# Designing a minibinder against RidA

The target is the enamine deaminase RidA from an unclassified Candidatus Omnitrophota bacterium.

Target sequence: MNVSADSKSHIWYLYSKNNAMKKTAVNLISLPSPKAGFNRAVLVEFGSYSFLIISGTASVGPRRQTMHKGDFLRQAKQTYKNIKNILASRGFKVADVIKWKIYLKDIKKHYSLFNKARDDFFRQNKVSRKDMGASVCVQAELCRDDLLVEIEAVAFRCNK

Starting binder, 63 residues: MRYEVKRFPDGTVEIPFYLGDSDDPDFLAVIPPFDPDVSDGEKDRFVDSVIDTMKAMIRAIQS

The binder's third strand pairs with the target strand running from Tyr13 to Lys17. A binder loop then passes the target's His10, and the binder's helix lies across target Trp12 and a sheet bearing both hydrophobic and charged side chains.

All structures and binding effects described here, however plausible, are computed predictions rather than measurements. Each variant is compared with the baseline, the best design so far.

## The loop near Lys17 and the helix face

Ser22Glu leaves predicted affinity about the same. The binder's loop serine has no steady target contact, whereas glutamate forms a salt bridge with target Lys17. An exposed ion pair may gain little over contact with water. The starting design remains the baseline.

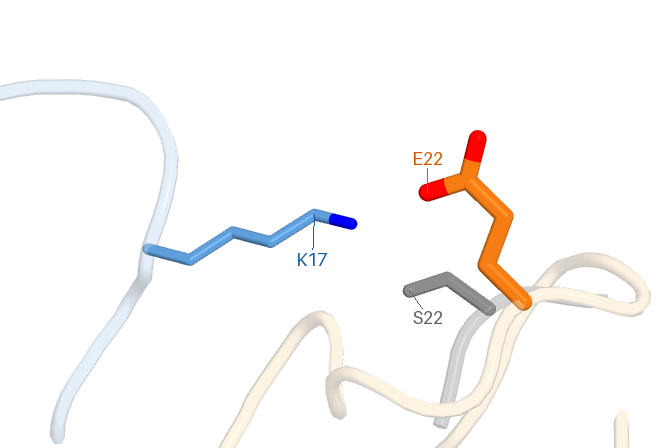
Ser22Glu beside target Lys17, with the old side chain gray, the new one orange and target residues blue. These views use one predicted model apiece and draw its polar contacts as dashes; the description keeps to bonds found in a majority of the models.

Ser49Trp with Met57Ile is predicted to weaken binding greatly. In the baseline helix, Ser49 hydrogen-bonds to target Glu152, and Met57 rests against target Leu14, Phe51 and Ile53. The variant has no reliable pose. Tryptophan may crowd a polar spot, or branched isoleucine may lack methionine's reach.

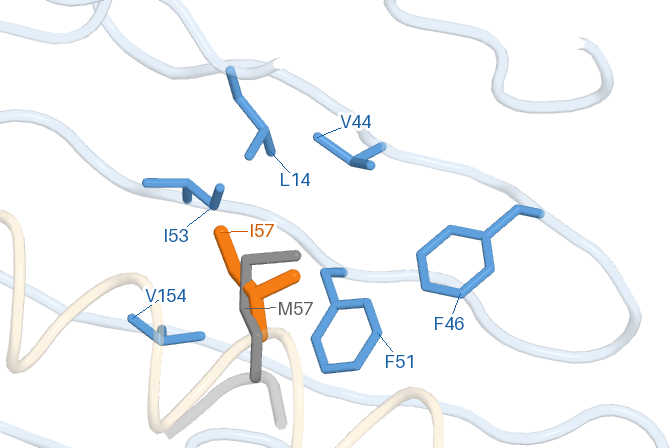
Met57Ile overlaid on the baseline pose, near target Leu14, Phe51 and Ile53.

Phe46Leu with Asp52Tyr also comes out far behind in the prediction. On the binder's helix, Phe46 lies against target His10, Ile11 and Trp12, while Asp52 pairs with target Lys101. The substitutions remove an aromatic ring and a complementary charge, but without a trustworthy pose neither can be singled out.

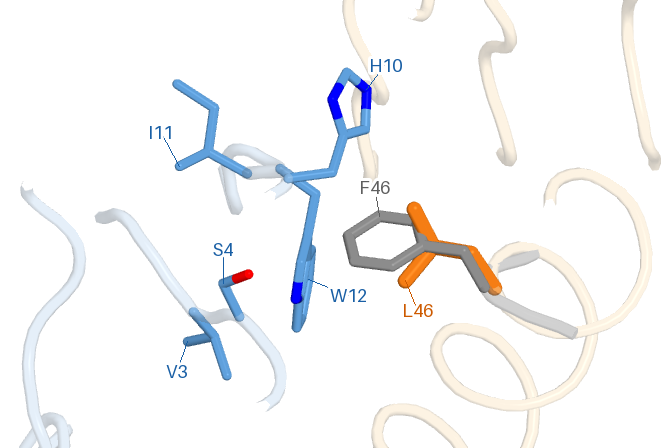
Phe46Leu overlaid on the baseline pose, beside target His10, Ile11 and Trp12.

With Phe46Met and Met57Lys, predicted affinity decreases sharply. Binder position 46 again loses its flat ring, and position 57 would bring a charge into the target's hydrophobic patch around Phe51. Either could be costly, though the variant's placement is too uncertain to tell.

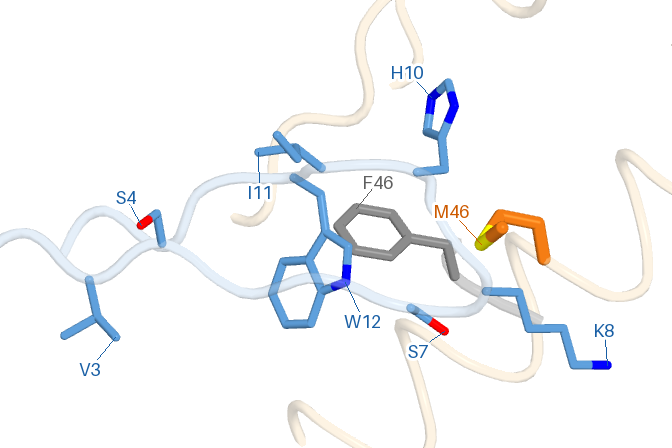
Phe46Met near target His10, Ile11 and Trp12.

## The paired strand and its surroundings

Phe34Val with Asp48Gln is predicted to weaken binding substantially. The binder's loop residue Phe34 leans on target His10, while Asp48, in the helix, only grazes target Lys101. No dependable pose emerges. Valine may be too short to cover the histidine, although the lost negative charge could also matter.

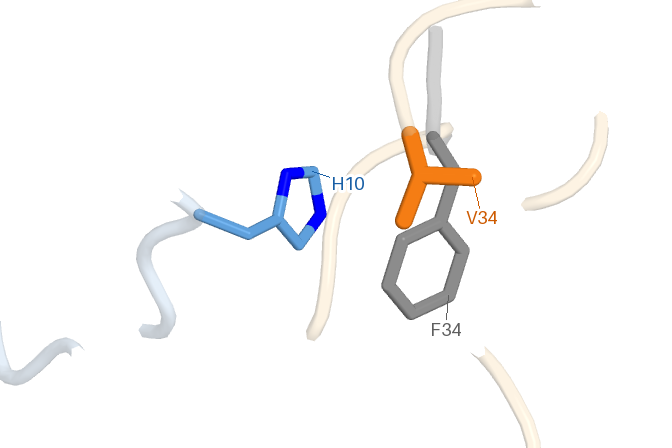
Phe34Val overlaid on the baseline pose, next to target His10.

Leu28Tyr, on its own, falls far behind in the prediction. Leu28, in the binder's third strand, hydrogen-bonds backbone to backbone with target Tyr15 and nestles against its ring. The variant cannot be placed reliably, so a poor fit of the longer, rigid side chain is only an inference.

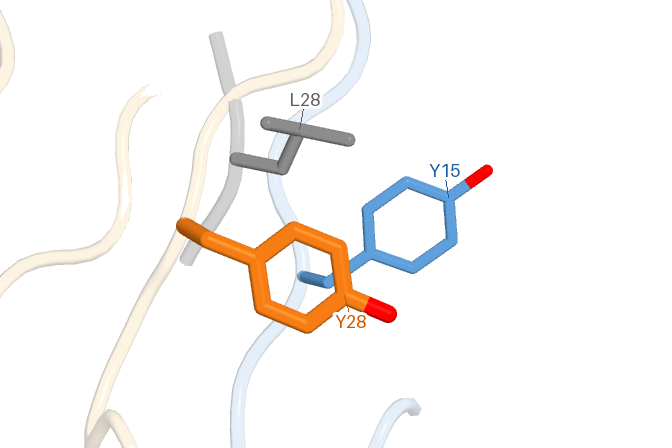
Leu28Tyr beside target Tyr15.

Ser22Glu with Ile61Met is predicted to strengthen binding, and this variant becomes the baseline. Binder Glu22 again pairs with target Lys17. At the helix end, Met61 keeps isoleucine's packing against target Phe46, Tyr49 and Phe51, along with the backbone hydrogen bond to Tyr49. Since Ser22Glu alone made little difference, methionine is the likelier source of the gain. Its flexibility may suit the aromatic cluster, though the unchanged partners cannot confirm this.

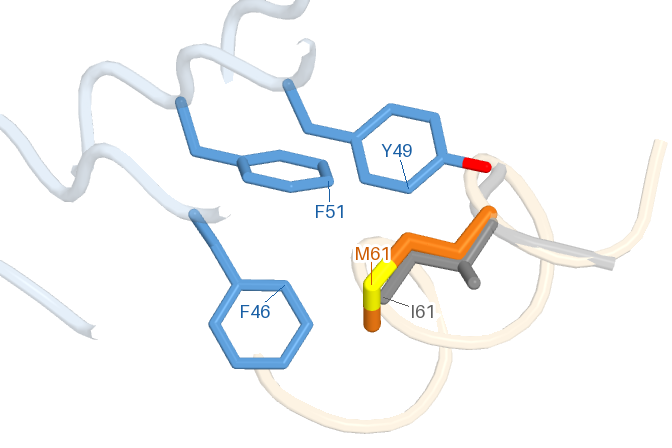
Ile61Met among target Phe46, Tyr49 and Phe51.

Predicted affinity decreases steeply with Leu28Ala. The binder strand keeps its backbone bond to target Tyr15 but loses the side-chain packing, and neighboring binder Phe27 loses touch with target Leu14. Strand pairing alone seems insufficient here.

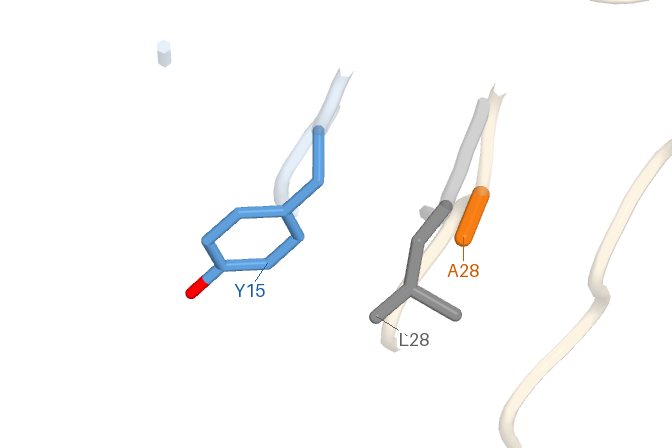
Leu28Ala next to target Tyr15.

Pro32Asn with Phe34Thr comes out far behind in the prediction. In the baseline loop, Pro32 makes a backbone hydrogen bond to target His10 and sits against target Ile11 and Tyr13, while Phe34 covers His10. The variant yields no reliable pose. Polar replacements plausibly sacrifice both hydrophobic contact and proline's stiffening of the loop.

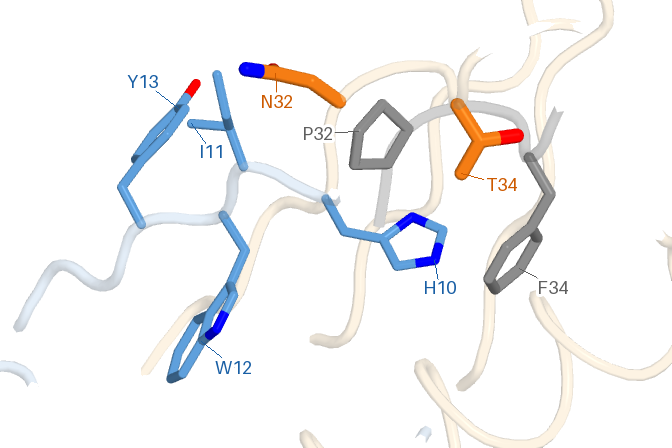
Pro32Asn and Phe34Thr along target His10, Ile11, Trp12 and Tyr13.

## Around Trp12, Tyr15 and Glu141

Met54Leu makes little difference to predicted affinity, and the baseline stands. Either side chain at this binder helix position contacts target Trp12 and Leu14, although with leucine, binder Met57 loses contact with target Ile53. This spot appears to accept another hydrophobic residue of similar size.

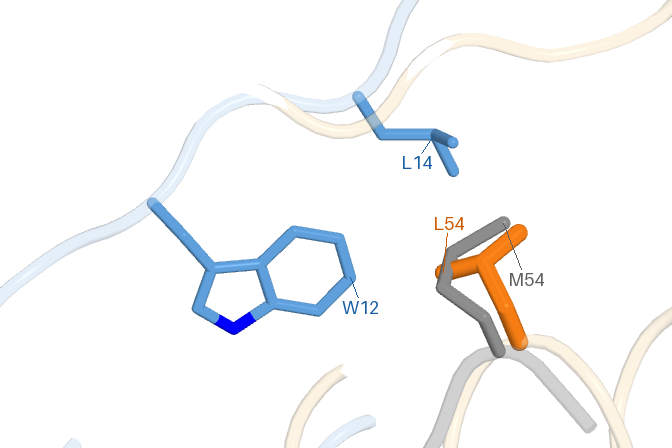
Met54Leu against target Trp12 and Leu14.

Leu28Ala with Asp37Pro is predicted to weaken binding greatly. Binder loop position 37 has no steady target contact before or after. Ala28 again keeps only its backbone bond to target Tyr15, while binder Phe27 and Thr53 lose contact with target Leu14 and Val154, respectively. Leu28Ala alone already produces a large loss, and proline does not rescue it.

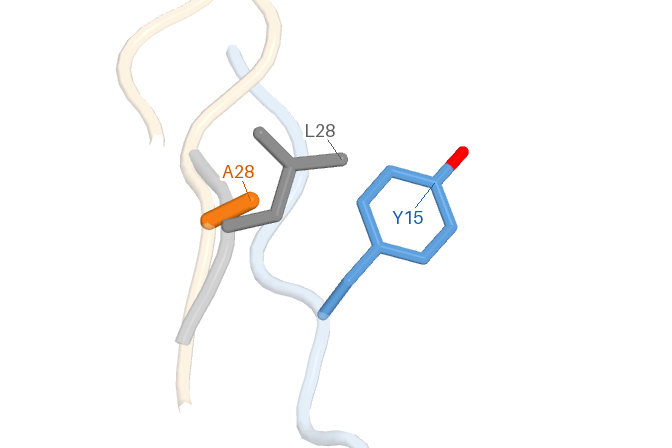
Leu28Ala beside target Tyr15, in the variant also carrying Asp37Pro.

With Glu42Met, predicted affinity increases, and the substitution joins the baseline. Glu42, early in the binder's helix, pairs with target Lys8 in the starting design but has no steady contact in the baseline it is tested against. Methionine lies against target Glu141, and binder Ser39 gains a hydrogen bond to that residue, while binder Asp26 loses its packing on target Lys17. Removing a negative charge near Glu141 may let this region settle closer.

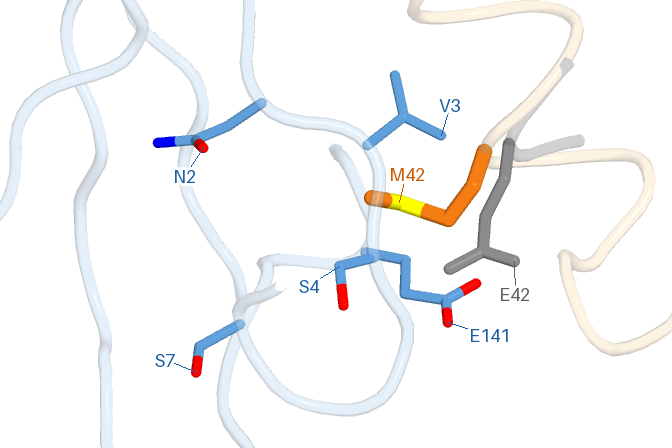
Glu42Met near target Glu141, Val3, Ser4 and Ser7.

## The strand edge and the helix's partners

Asp26Tyr with Ala60Lys lands far behind in the prediction. The binder's strand residue Asp26 makes a backbone hydrogen bond and a salt bridge with target Lys17. Ala60, in its helix, fits against target Phe51 and Phe156. The pose becomes unreliable, perhaps because the ion pair is lost or because a long, charged lysine suits the aromatic surface poorly.

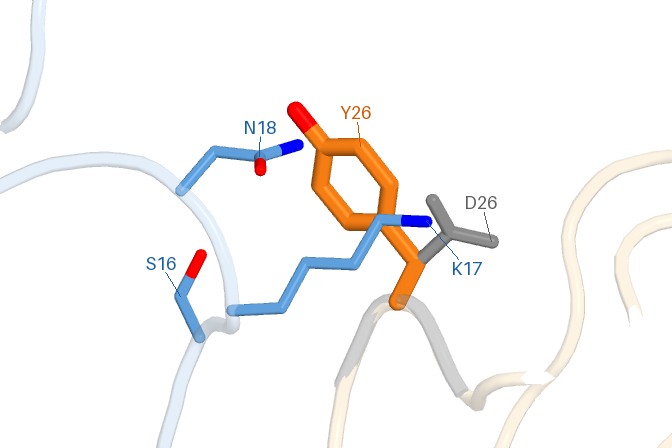
Asp26Tyr overlaid on the baseline pose, beside target Ser16, Lys17 and Asn18.

Glu14Asn with Phe27Leu comes out ahead in the prediction, and both are carried forward. Position 14, in the binder's second strand, has no steady target contact with either residue. In the third strand, Leu27 retains phenylalanine's contacts with target Leu14, Ser16 and Phe46, and binder Asp24 now rests against target Lys17. Leucine may fit more comfortably, but the contacts do not reveal which substitution helps.

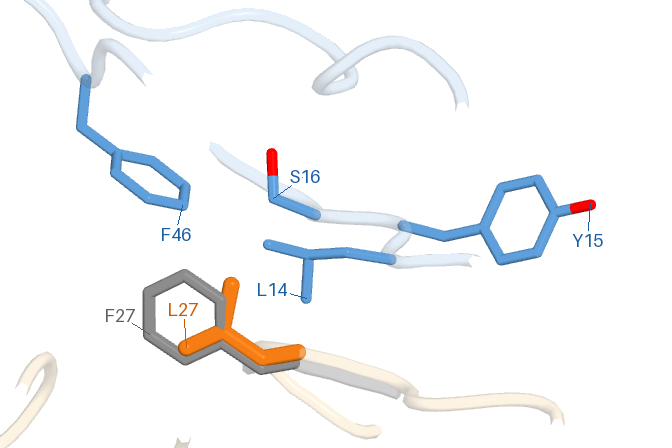
Phe27Leu beside target Leu14, Tyr15, Ser16 and Phe46.

Leu28Met with Val50Ile is predicted to weaken binding. Binder Met28 preserves the backbone bond to target Tyr15 but not the packing, while Ile50 in the helix still touches target Trp12. Binder Leu27 loses target Leu14, and packing on target Lys17 shifts from binder Asp24 to Asp26. The resemblance to Leu28Ala suggests that leucine's particular shape matters, although Val50Ile may contribute.

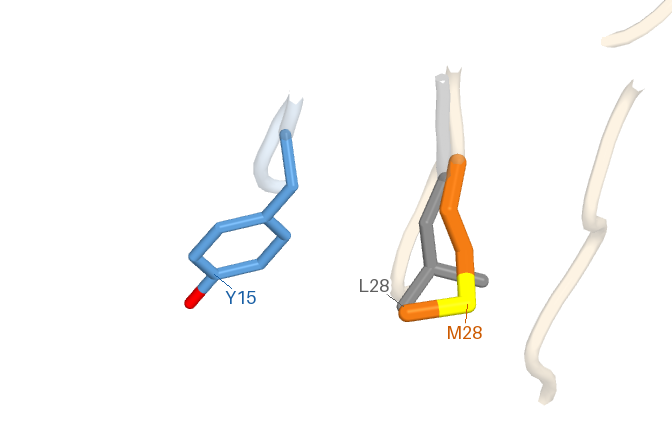
Leu28Met next to target Tyr15.

For Arg45Val with Ser49Glu, predicted affinity decreases sharply. The binder's helix residue Arg45 lies against target Tyr103, hydrogen-bonds to the backbone of target Glu141 and forms a salt bridge with target Glu150. Binder Ser49 bonds to target Glu152. No reliable pose remains, plausibly because the variant removes a positive charge and adds a negative one facing an acidic patch.

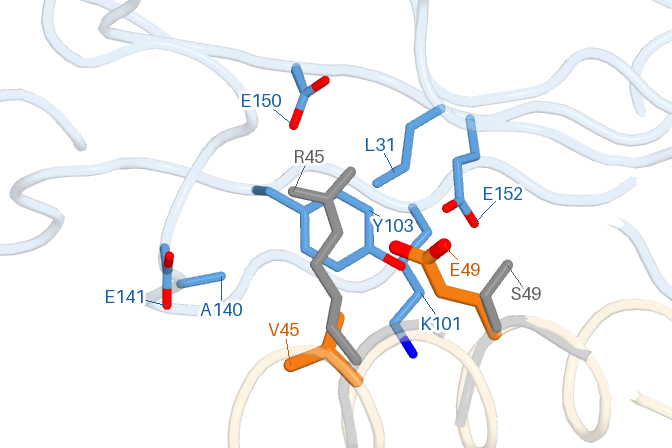
Arg45Val and Ser49Glu overlaid on the baseline pose, near target Tyr103, Glu141, Glu150 and Glu152.

Arg45Val with Met61Phe likewise trails far behind in the prediction, with no dependable pose. Valine cannot supply binder Arg45's polar bonds, and a rigid ring may fit poorly where binder Met61 now touches target Met21, Phe46, Tyr49 and Phe51. The shared Arg45Val is a suspect in both losses, but it is never tested alone.

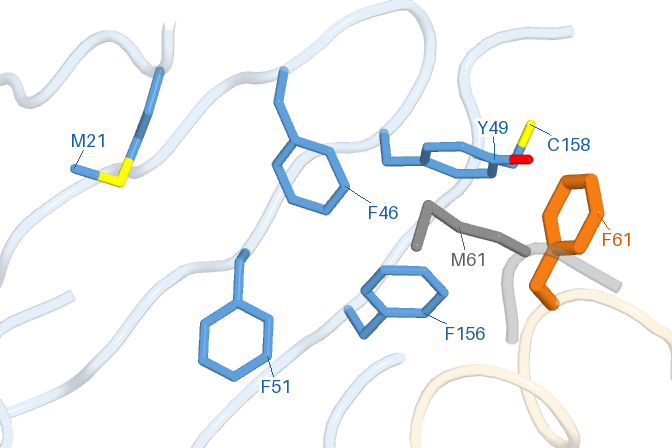
Met61Phe among target Met21, Phe46, Tyr49 and Phe51.

## The whole interface

The best design overall carries Glu14Asn, Ser22Glu, Phe27Leu, Glu42Met and Ile61Met. It comes out far ahead of the starting design in the prediction, and its interface is modelled with confidence.

Final binder: MRYEVKRFPDGTVNIPFYLGDEDDPDLLAVIPPFDPDVSDGMKDRFVDSVIDTMKAMIRAMQS

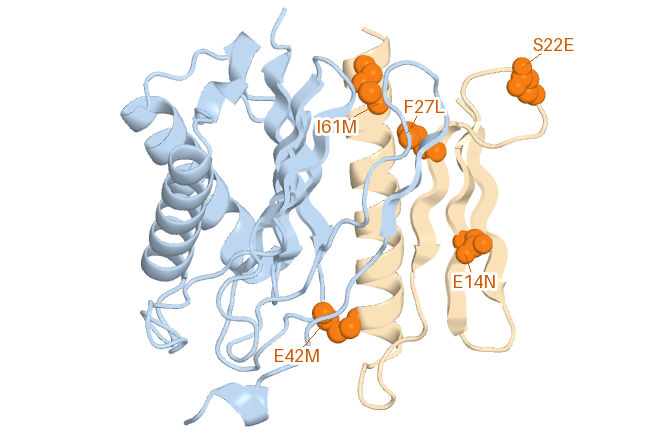
The final complex, with the target pale blue, the binder pale orange and side chains that differ from the start as orange spheres.

The predictions favor a binder strand paired with the target's Tyr13 to Lys17 stretch, with leucine at binder position 28 against target Tyr15. Smaller alanine and bulkier tyrosine both fare poorly there, while leucine is accommodated at position 27. Around target His10 and Trp12, they favor keeping binder Pro32, Phe34 and Phe46, though the evidence comes from paired substitutions.

Along the binder's helix, the predictions favor hydrophobic side chains facing the target's nonpolar patch: methionine or leucine at 54, methionine at 57 and 61, and small alanine at 60. Toward the target's charged patch, they favor binder Arg45 by Glu150, Ser49 by Glu152, Asp52 by Lys101 and uncharged Met42 by Glu141. They suggest avoiding lysine against the target's aromatic cluster, acidic residues facing its glutamates, and any change that gives up the packing on Tyr15.